# Mutating a nanobody against translation initiation factor IF-1

The target is bacterial translation initiation factor IF-1.

Target sequence: MDNQNKEKVNGTVLEALPDTTFKVRLEDGRELLAYLAGRMRINYIKVMIGDRVTVEVSPDGTRGRIVFRH

Starting nanobody, numbered sequentially along its chain: QVQLVESGGGSVQAGGSLRLSCAASGRDVSKYIMAWFRQAPGKERENVAVISSSGGKTYYAESVKGRFTISRDNAKNTVYLQMNSLKPEDTAVYYCAAFPPGGGDSDYDGMKVYWGQGTQVTVSS

Co-folded model of the target and the binder:
């Protein structure tokens, strides 16, 4: 019942979407909509089209949380 | 707990129009990013349109730009997709999705996406 094992996958930002949401292509070929982790937003870390990112992926694979910009 | 119910699908001739509706219940979705996705047989689900919580900003996939319009009526807790100039390649099951804001009570609240059951759109030549 523990959801602490978050899958992390690297990917590339394809699109900037409304409300600080991003479409990301993961290295494994999946695409998902991702939001910036709170720590990144607090520190004003910007993410742009083409950036390499690390994404925590939801169990159903359709949502992501961007936790690092390379 | 957000339930999403799509309606308005059906069969139409190429060049025709359809208007899809997505009624949300269980929670007010006015702060959610809302989106339409579609999945054609044998293909992966693809995002076709996104609308900001306020309704002031939109995004469209290139394949539908200029033909589809996403809108929302937060008073009715409902999102719409107006589909004009329909083509056979628009044939798919269309899904409404609700994306919570990432800055909710927990940073992880944004990970839960709510999906509707889908509505079939069939465009014949």

All structures and binding outcomes here come from computational prediction, not from measurement.

## Y108P

Y108P, in the nanobody's CDR3, scores level with the starting design, which stays as the current lead. The tyrosine packs against target K6 and R65 and hydrogen-bonds to R65, whereas proline makes no lasting contact. Nearby, binder D107 loses its hydrogen bonds to target Y35 and G38. The contacts do not explain why these losses cost so little.

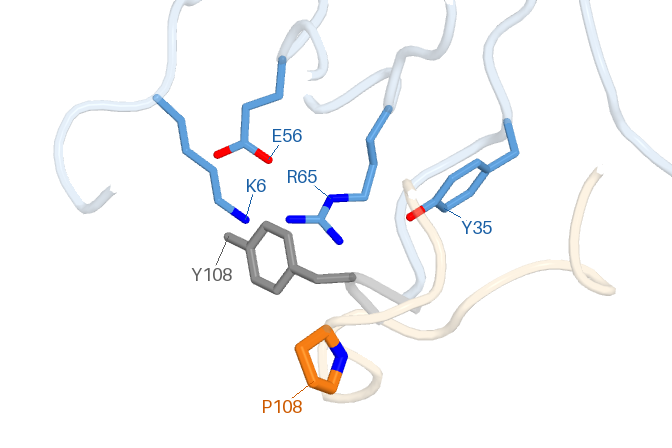
Y108P near target K6, Y35, E56 and R65, with the old side chain in gray, the new one in orange and target residues in blue. The close-ups each come from a single predicted structure, whose polar contacts are dashed; the text goes by what most predictions agree on, which may be fewer bonds.

## S53R/P101L

S53R/P101L comes out ahead in the prediction and becomes the current lead. In CDR2, arginine keeps the backbone hydrogen bond to target D19 and replaces serine's side-chain hydrogen bond with a salt bridge. In CDR3, leucine packs against D19, where proline had no steady contact. Binder Y59 also gains packing on target K23. Fuller engagement of D19 plausibly helps, though neither mutation can be credited alone.

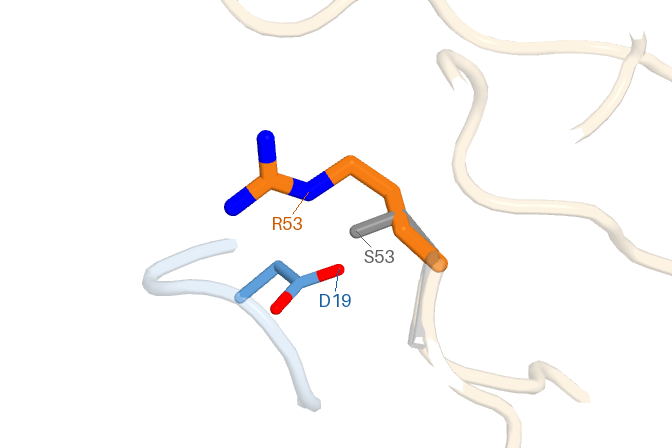
S53R beside target D19.

## M111S

The CDR3 mutation M111S scores below the current lead. Methionine lies against target Y35, V57, S58 and G64, while serine only grazes R63. The pose shifts, and binder F99 and D107 lose contacts too. A long, flexible, nonpolar side chain seems to anchor the loop here in a way that a short polar one cannot.

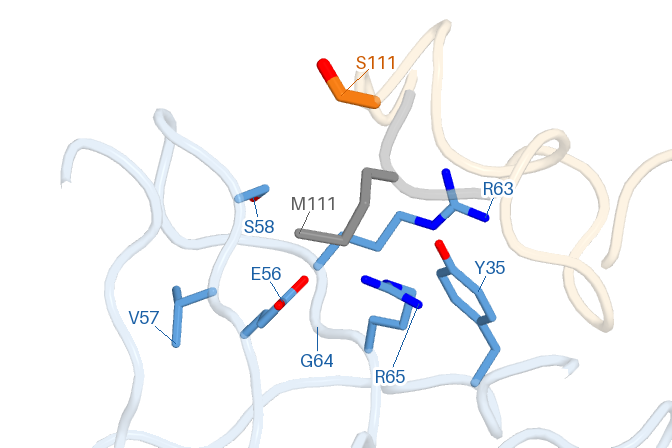
M111S among target Y35, V57, S58, R63 and G64.

## G102A

With G102A in CDR3, the prediction is essentially unchanged, and the mutation is not kept. Glycine brushes target Y35 and R41, and alanine's methyl group packs against Y35. There appears to be room for the methyl, but little reward for it.

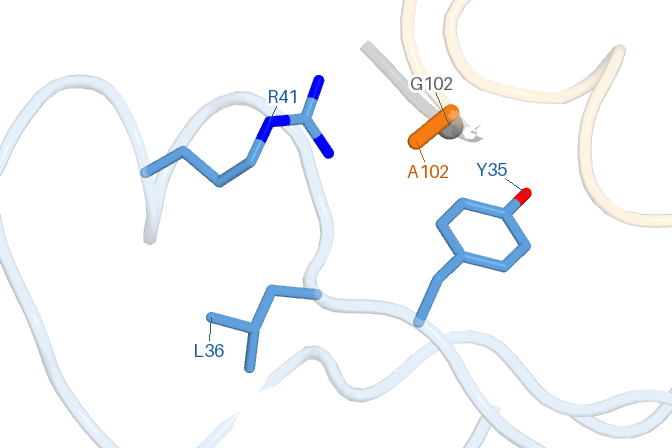
G102A next to target Y35, L36 and R41.

## S52N/G110R

S52N/G110R falls far behind in the prediction. In the current lead, S52 of CDR2 lightly touches target P18 and D19, and the backbone of G110 in CDR3 hydrogen-bonds to target R63. The mutant has no reliable docked pose, so its contacts cannot be read. A bulky cation may fit poorly near the target's arginines, but S52N could also be responsible.

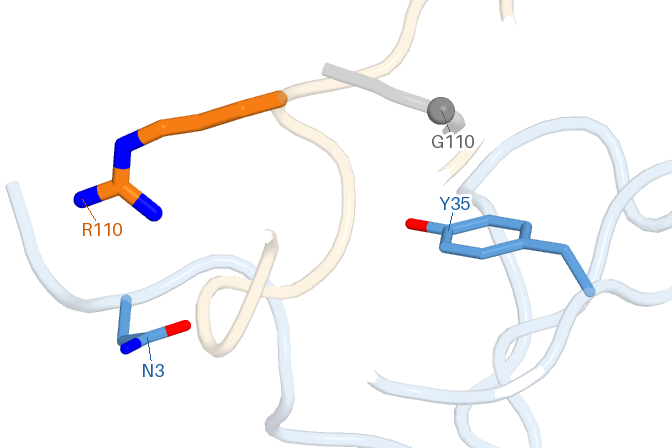
G110R near target N3 and Y35, with the variant laid onto the earlier design's pose.

## G102N

G102N scores about the same as the current lead and is set aside. Asparagine retains glycine's glancing contacts with target Y35 and R41 and just reaches D19, but its amide forms no steady hydrogen bond. As with alanine, the added side chain seems merely tolerated.

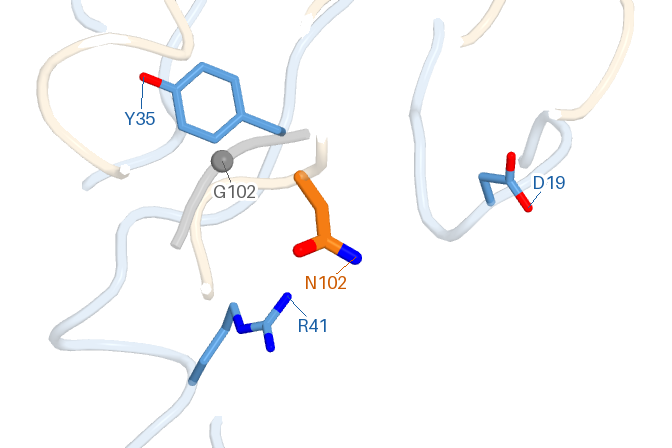
G102N near target D19, Y35 and R41.

## G110N/M111V

G110N/M111V comes out behind in the prediction. Asparagine loses the backbone hydrogen bond to target R63, and valine only skims Y35 and R63 in place of methionine's broad packing. The pose moves, and binder D107 loses contacts with target Y35, A37 and G38. Valine is nonpolar but short, so reach may matter at 111, although the change at 110 confounds that reading.

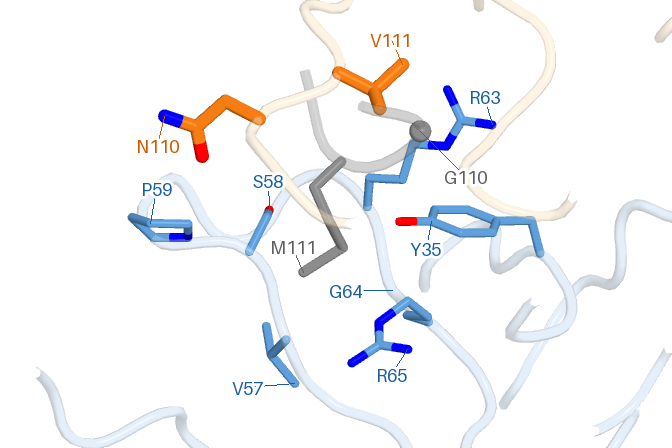
G110N/M111V among target Y35, V57, S58, R63 and G64.

## S52T/Y59W/D107S

The triple mutant S52T/Y59W/D107S scores below the current lead. In CDR2, T52 gains packing on target P18, while W59 still packs on E15 and K23 but loses tyrosine's L17 contact and K23 hydrogen bond. In CDR3, D107 forms salt bridges with target R41 and R65 and hydrogen bonds with Y35 and G38, whereas serine only grazes Y35 and R65. Binder Y108 lets go of R65 as well. Removing an acid from this basic patch is a likely cost, though it is not tested alone.

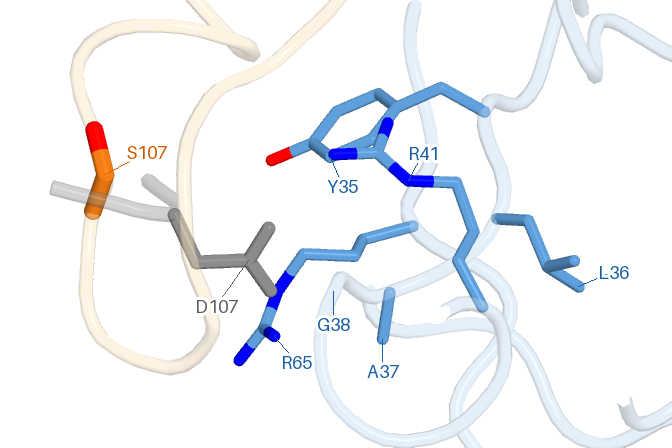
D107S facing target Y35, A37, G38, R41 and R65.

## R53L/G110T

The prediction puts R53L/G110T behind the current lead. Leucine keeps the backbone hydrogen bond to target D19 and packs against it, but cannot form a salt bridge. Threonine trades the backbone bond to target R63 for a hydrogen bond to Y35. Binder D107 again loses contacts with target Y35, A37 and G38, suggesting that a side chain at 110 disturbs the neighboring stretch of loop.

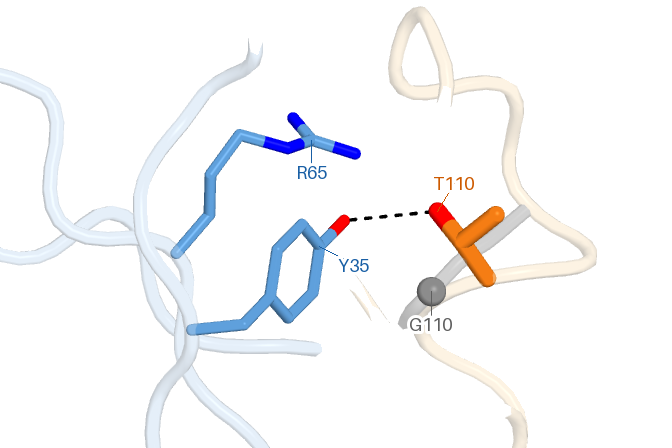
G110T beside target Y35 and R65.

## K57I/M111W

K57I/M111W scores below the current lead, and no dependable pose emerges. In the lead, K57 of CDR2 rests on target P18 and M111 fits between target Y35 and V57. Tryptophan's rigid rings may be too broad for methionine's place, but the effect cannot be separated from that of K57I.

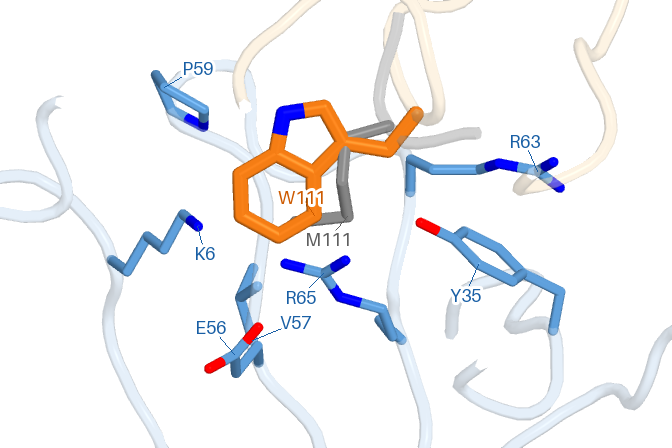
M111W among target K6, Y35, V57, R63 and R65.

## I33L

I33L, in CDR1, scores above the current lead and takes its place. Isoleucine packs on target D19, and leucine reaches both P18 and D19. Binder M111 also picks up contact with target K6. The two isomers differ in where they branch, and leucine's more distant branch probably fits this target loop better.

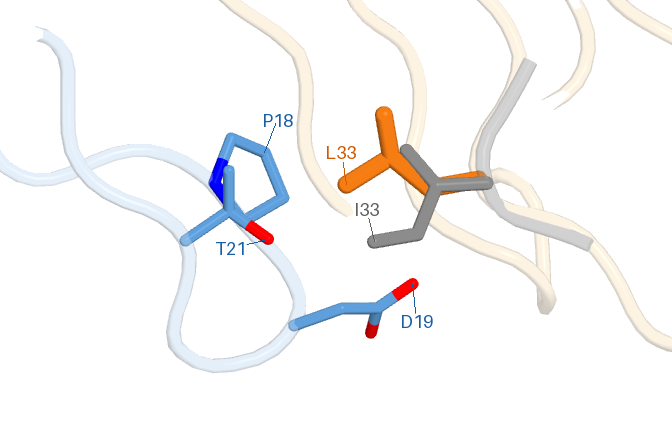
I33L against target P18, D19 and T21.

## S54R/G103D/S106D

S54R/G103D/S106D comes out ahead in the prediction and is carried forward as the current lead. None of the original residues has a steady target contact. R54 in CDR2 and D106 in CDR3 still have none, and D103 only grazes target R41. Binder D107 gains packing on target G38, while the R53 salt bridge and the M111 contact with K6 disappear. Direct contacts explain little here. Extra negative charge on CDR3 may suit the basic surface around target R41, but no single mutation can claim the gain.

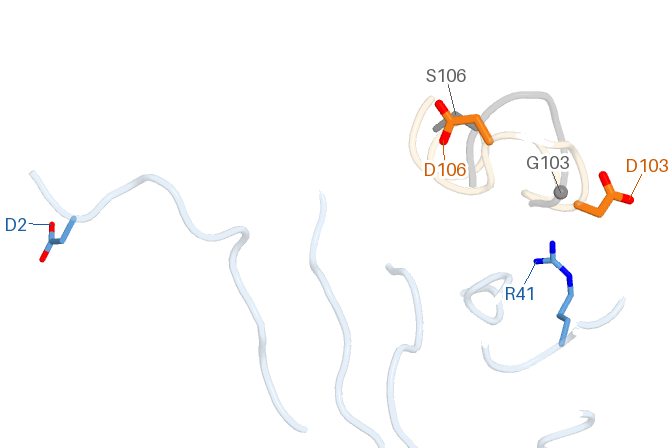
G103D/S106D near target D2 and R41.

## M34L/G110P

M34L/G110P lands behind the current lead in the prediction. Position 34 in CDR1 has no steady target contact with either side chain. P110 packs on target Y35, but the backbone hydrogen bond to R63 goes, as do binder D107's contacts with target Y35, A37 and G38. The repeated disturbance of D107 points toward position 110.

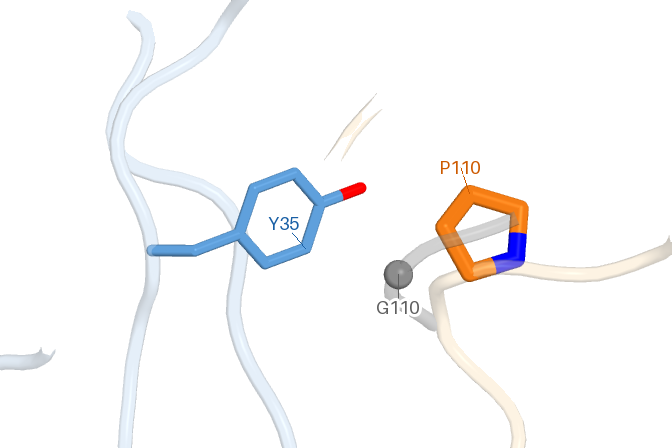
G110P beside target Y35.

## Y59R/D103E

Y59R/D103E scores on a par with the current lead and is not adopted. Arginine gives up tyrosine's contacts with target E15 and K23 and packs on L17 and P18. Glutamate, like aspartate, only brushes target R41. Binder V50 gains packing on target L17, and R53 recovers its salt bridge to D19, so gains and losses may roughly cancel.

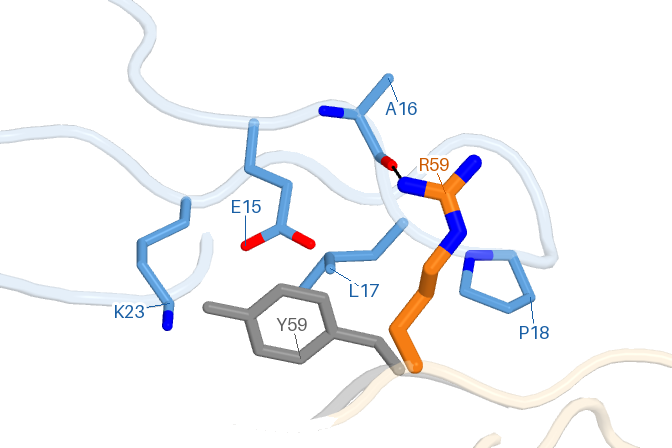
Y59R near target E15, L17, P18 and K23.

## F99Y/G110P/V113A

The CDR3 combination F99Y/G110P/V113A scores far below the current lead and yields no trustworthy pose. In the lead, F99 packs on target L33 and R63, G110 hydrogen-bonds to R63, and V113 packs against it too. Altering several partners of one target residue together may undermine that part of the interface, though the individual costs are unknown.

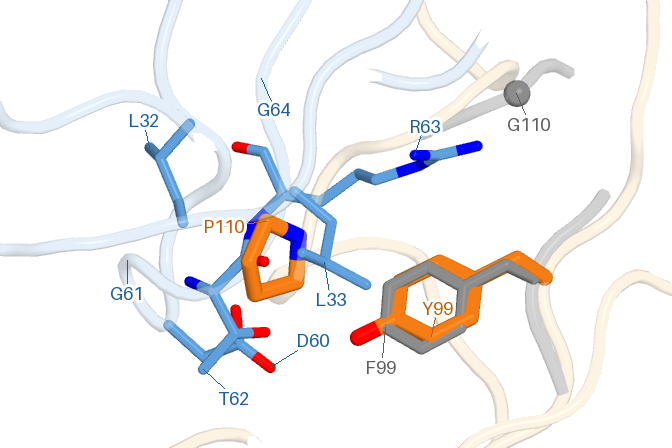
F99Y/G110P near target L33, T62, R63 and G64, with the variant laid onto the earlier design's pose.

## G102S/V113A

G102S/V113A comes out far behind in the prediction. In the current lead, the G102 backbone now hydrogen-bonds to target R41, and serine loses that contact. A113 still packs on target R63, but the pose shifts. Binder D107 loses contacts with target Y35, A37 and G38, while R53 gains a salt bridge to D19 and M111 a backbone bond to R63. Position 102 tolerated side chains in an earlier lead, so either it has become more sensitive or valine's bulk at 113 matters, or both.

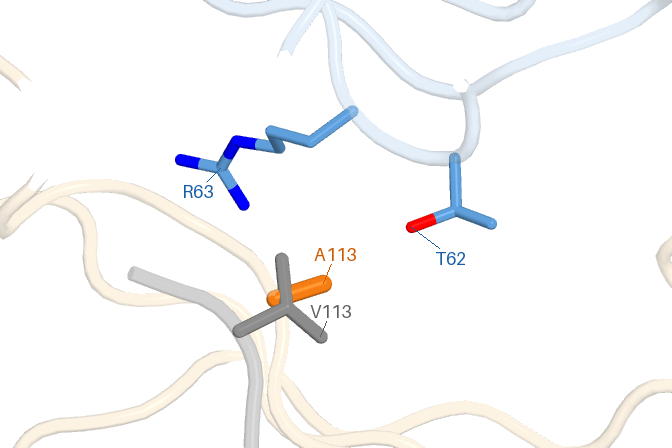
V113A beside target T62 and R63.

## G110P

On its own, G110P scores below the current lead. Proline packs on target Y35 and this time keeps the backbone hydrogen bond to R63, and binder R53 regains its salt bridge. Yet binder D107 once more loses contacts with target Y35, A37 and G38. Glycine's small size or backbone freedom probably lets CDR3 seat properly, which would fit the other substitutions at 110 as well.

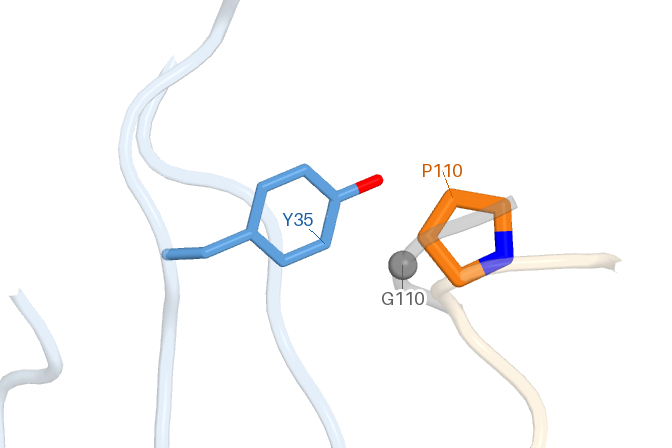
G110P against target Y35.

## G104D/Y108P/G110P

G104D/Y108P/G110P, all in CDR3, comes out behind in the prediction. D104 loses glycine's light touch on target R41, and P108 gives up tyrosine's contacts with K6, E56 and R65. P110 packs on Y35 without the R63 hydrogen bond. Binder D107 suffers its familiar losses, although R53 engages target D19 more closely. G110P is unfavorable even alone, so the result says little about the other two mutations.

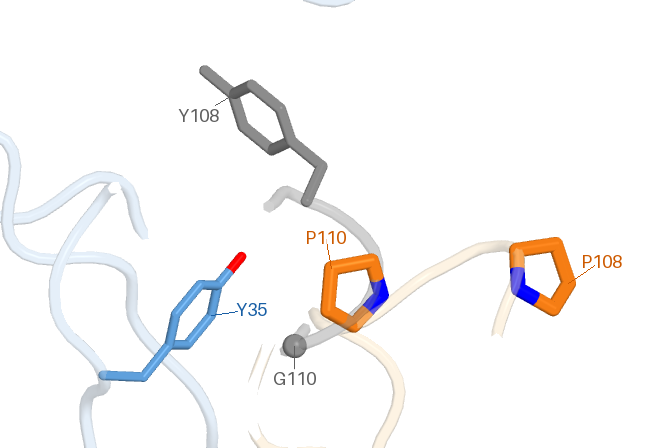
Y108P/G110P near target Y35, with the old binder laid onto the new pose.

## What the predictions favor against IF-1

The best design overall carries I33L/S53R/S54R/P101L/G103D/S106D. It scores far above the starting nanobody, and its interface is predicted with moderate confidence.

Final sequence: QVQLVESGGGSVQAGGSLRLSCAASGRDVSKYLMAWFRQAPGKERENVAVISRRGGKTYYAESVKGRFTISRDNAKNTVYLQMNSLKPEDTAVYYCAAFPLGDGDDDYDGMKVYWGQGTQVTVSS

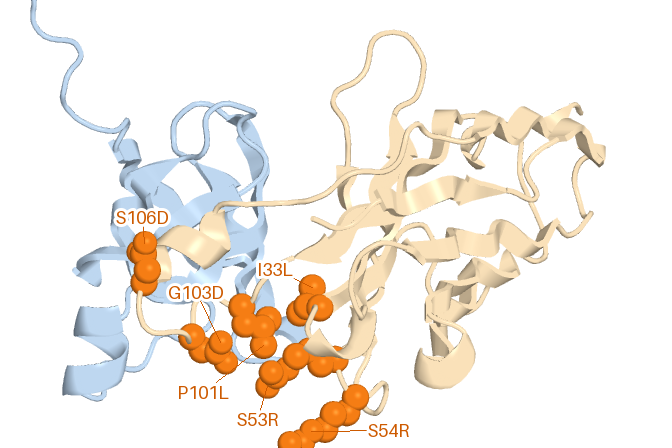
The whole final complex, with the target in pale blue, the binder in pale orange and side chains that differ from the start as orange spheres.

Around target P18 and D19, the predictions favor close packing, with leucine at binder position 33 and the pairing of R53 with L101. The R53 salt bridge comes and goes and does not track the outcome. Binder Y59 covers target E15, L17 and K23, though a design with arginine there scores similarly.

CDR3 carries most of the remaining interface. The predictions favor a long, flexible, nonpolar side chain at 111 to lie against target Y35 and V57, glycine at 110, and aspartate at 107 to meet target G38 and R65. Nonpolar F99 and V113 flank target R63 and are best retained, although neither is tested alone. Acids at 103 and 106 improve the prediction as a set with R54, while Y108 appears replaceable in the starting design despite its contacts.

The changes to avoid are shortening M111, replacing G110 and altering several partners of target R63 at once. On this target, the predictions tend to reward keeping CDR3 seated more than adding a local contact.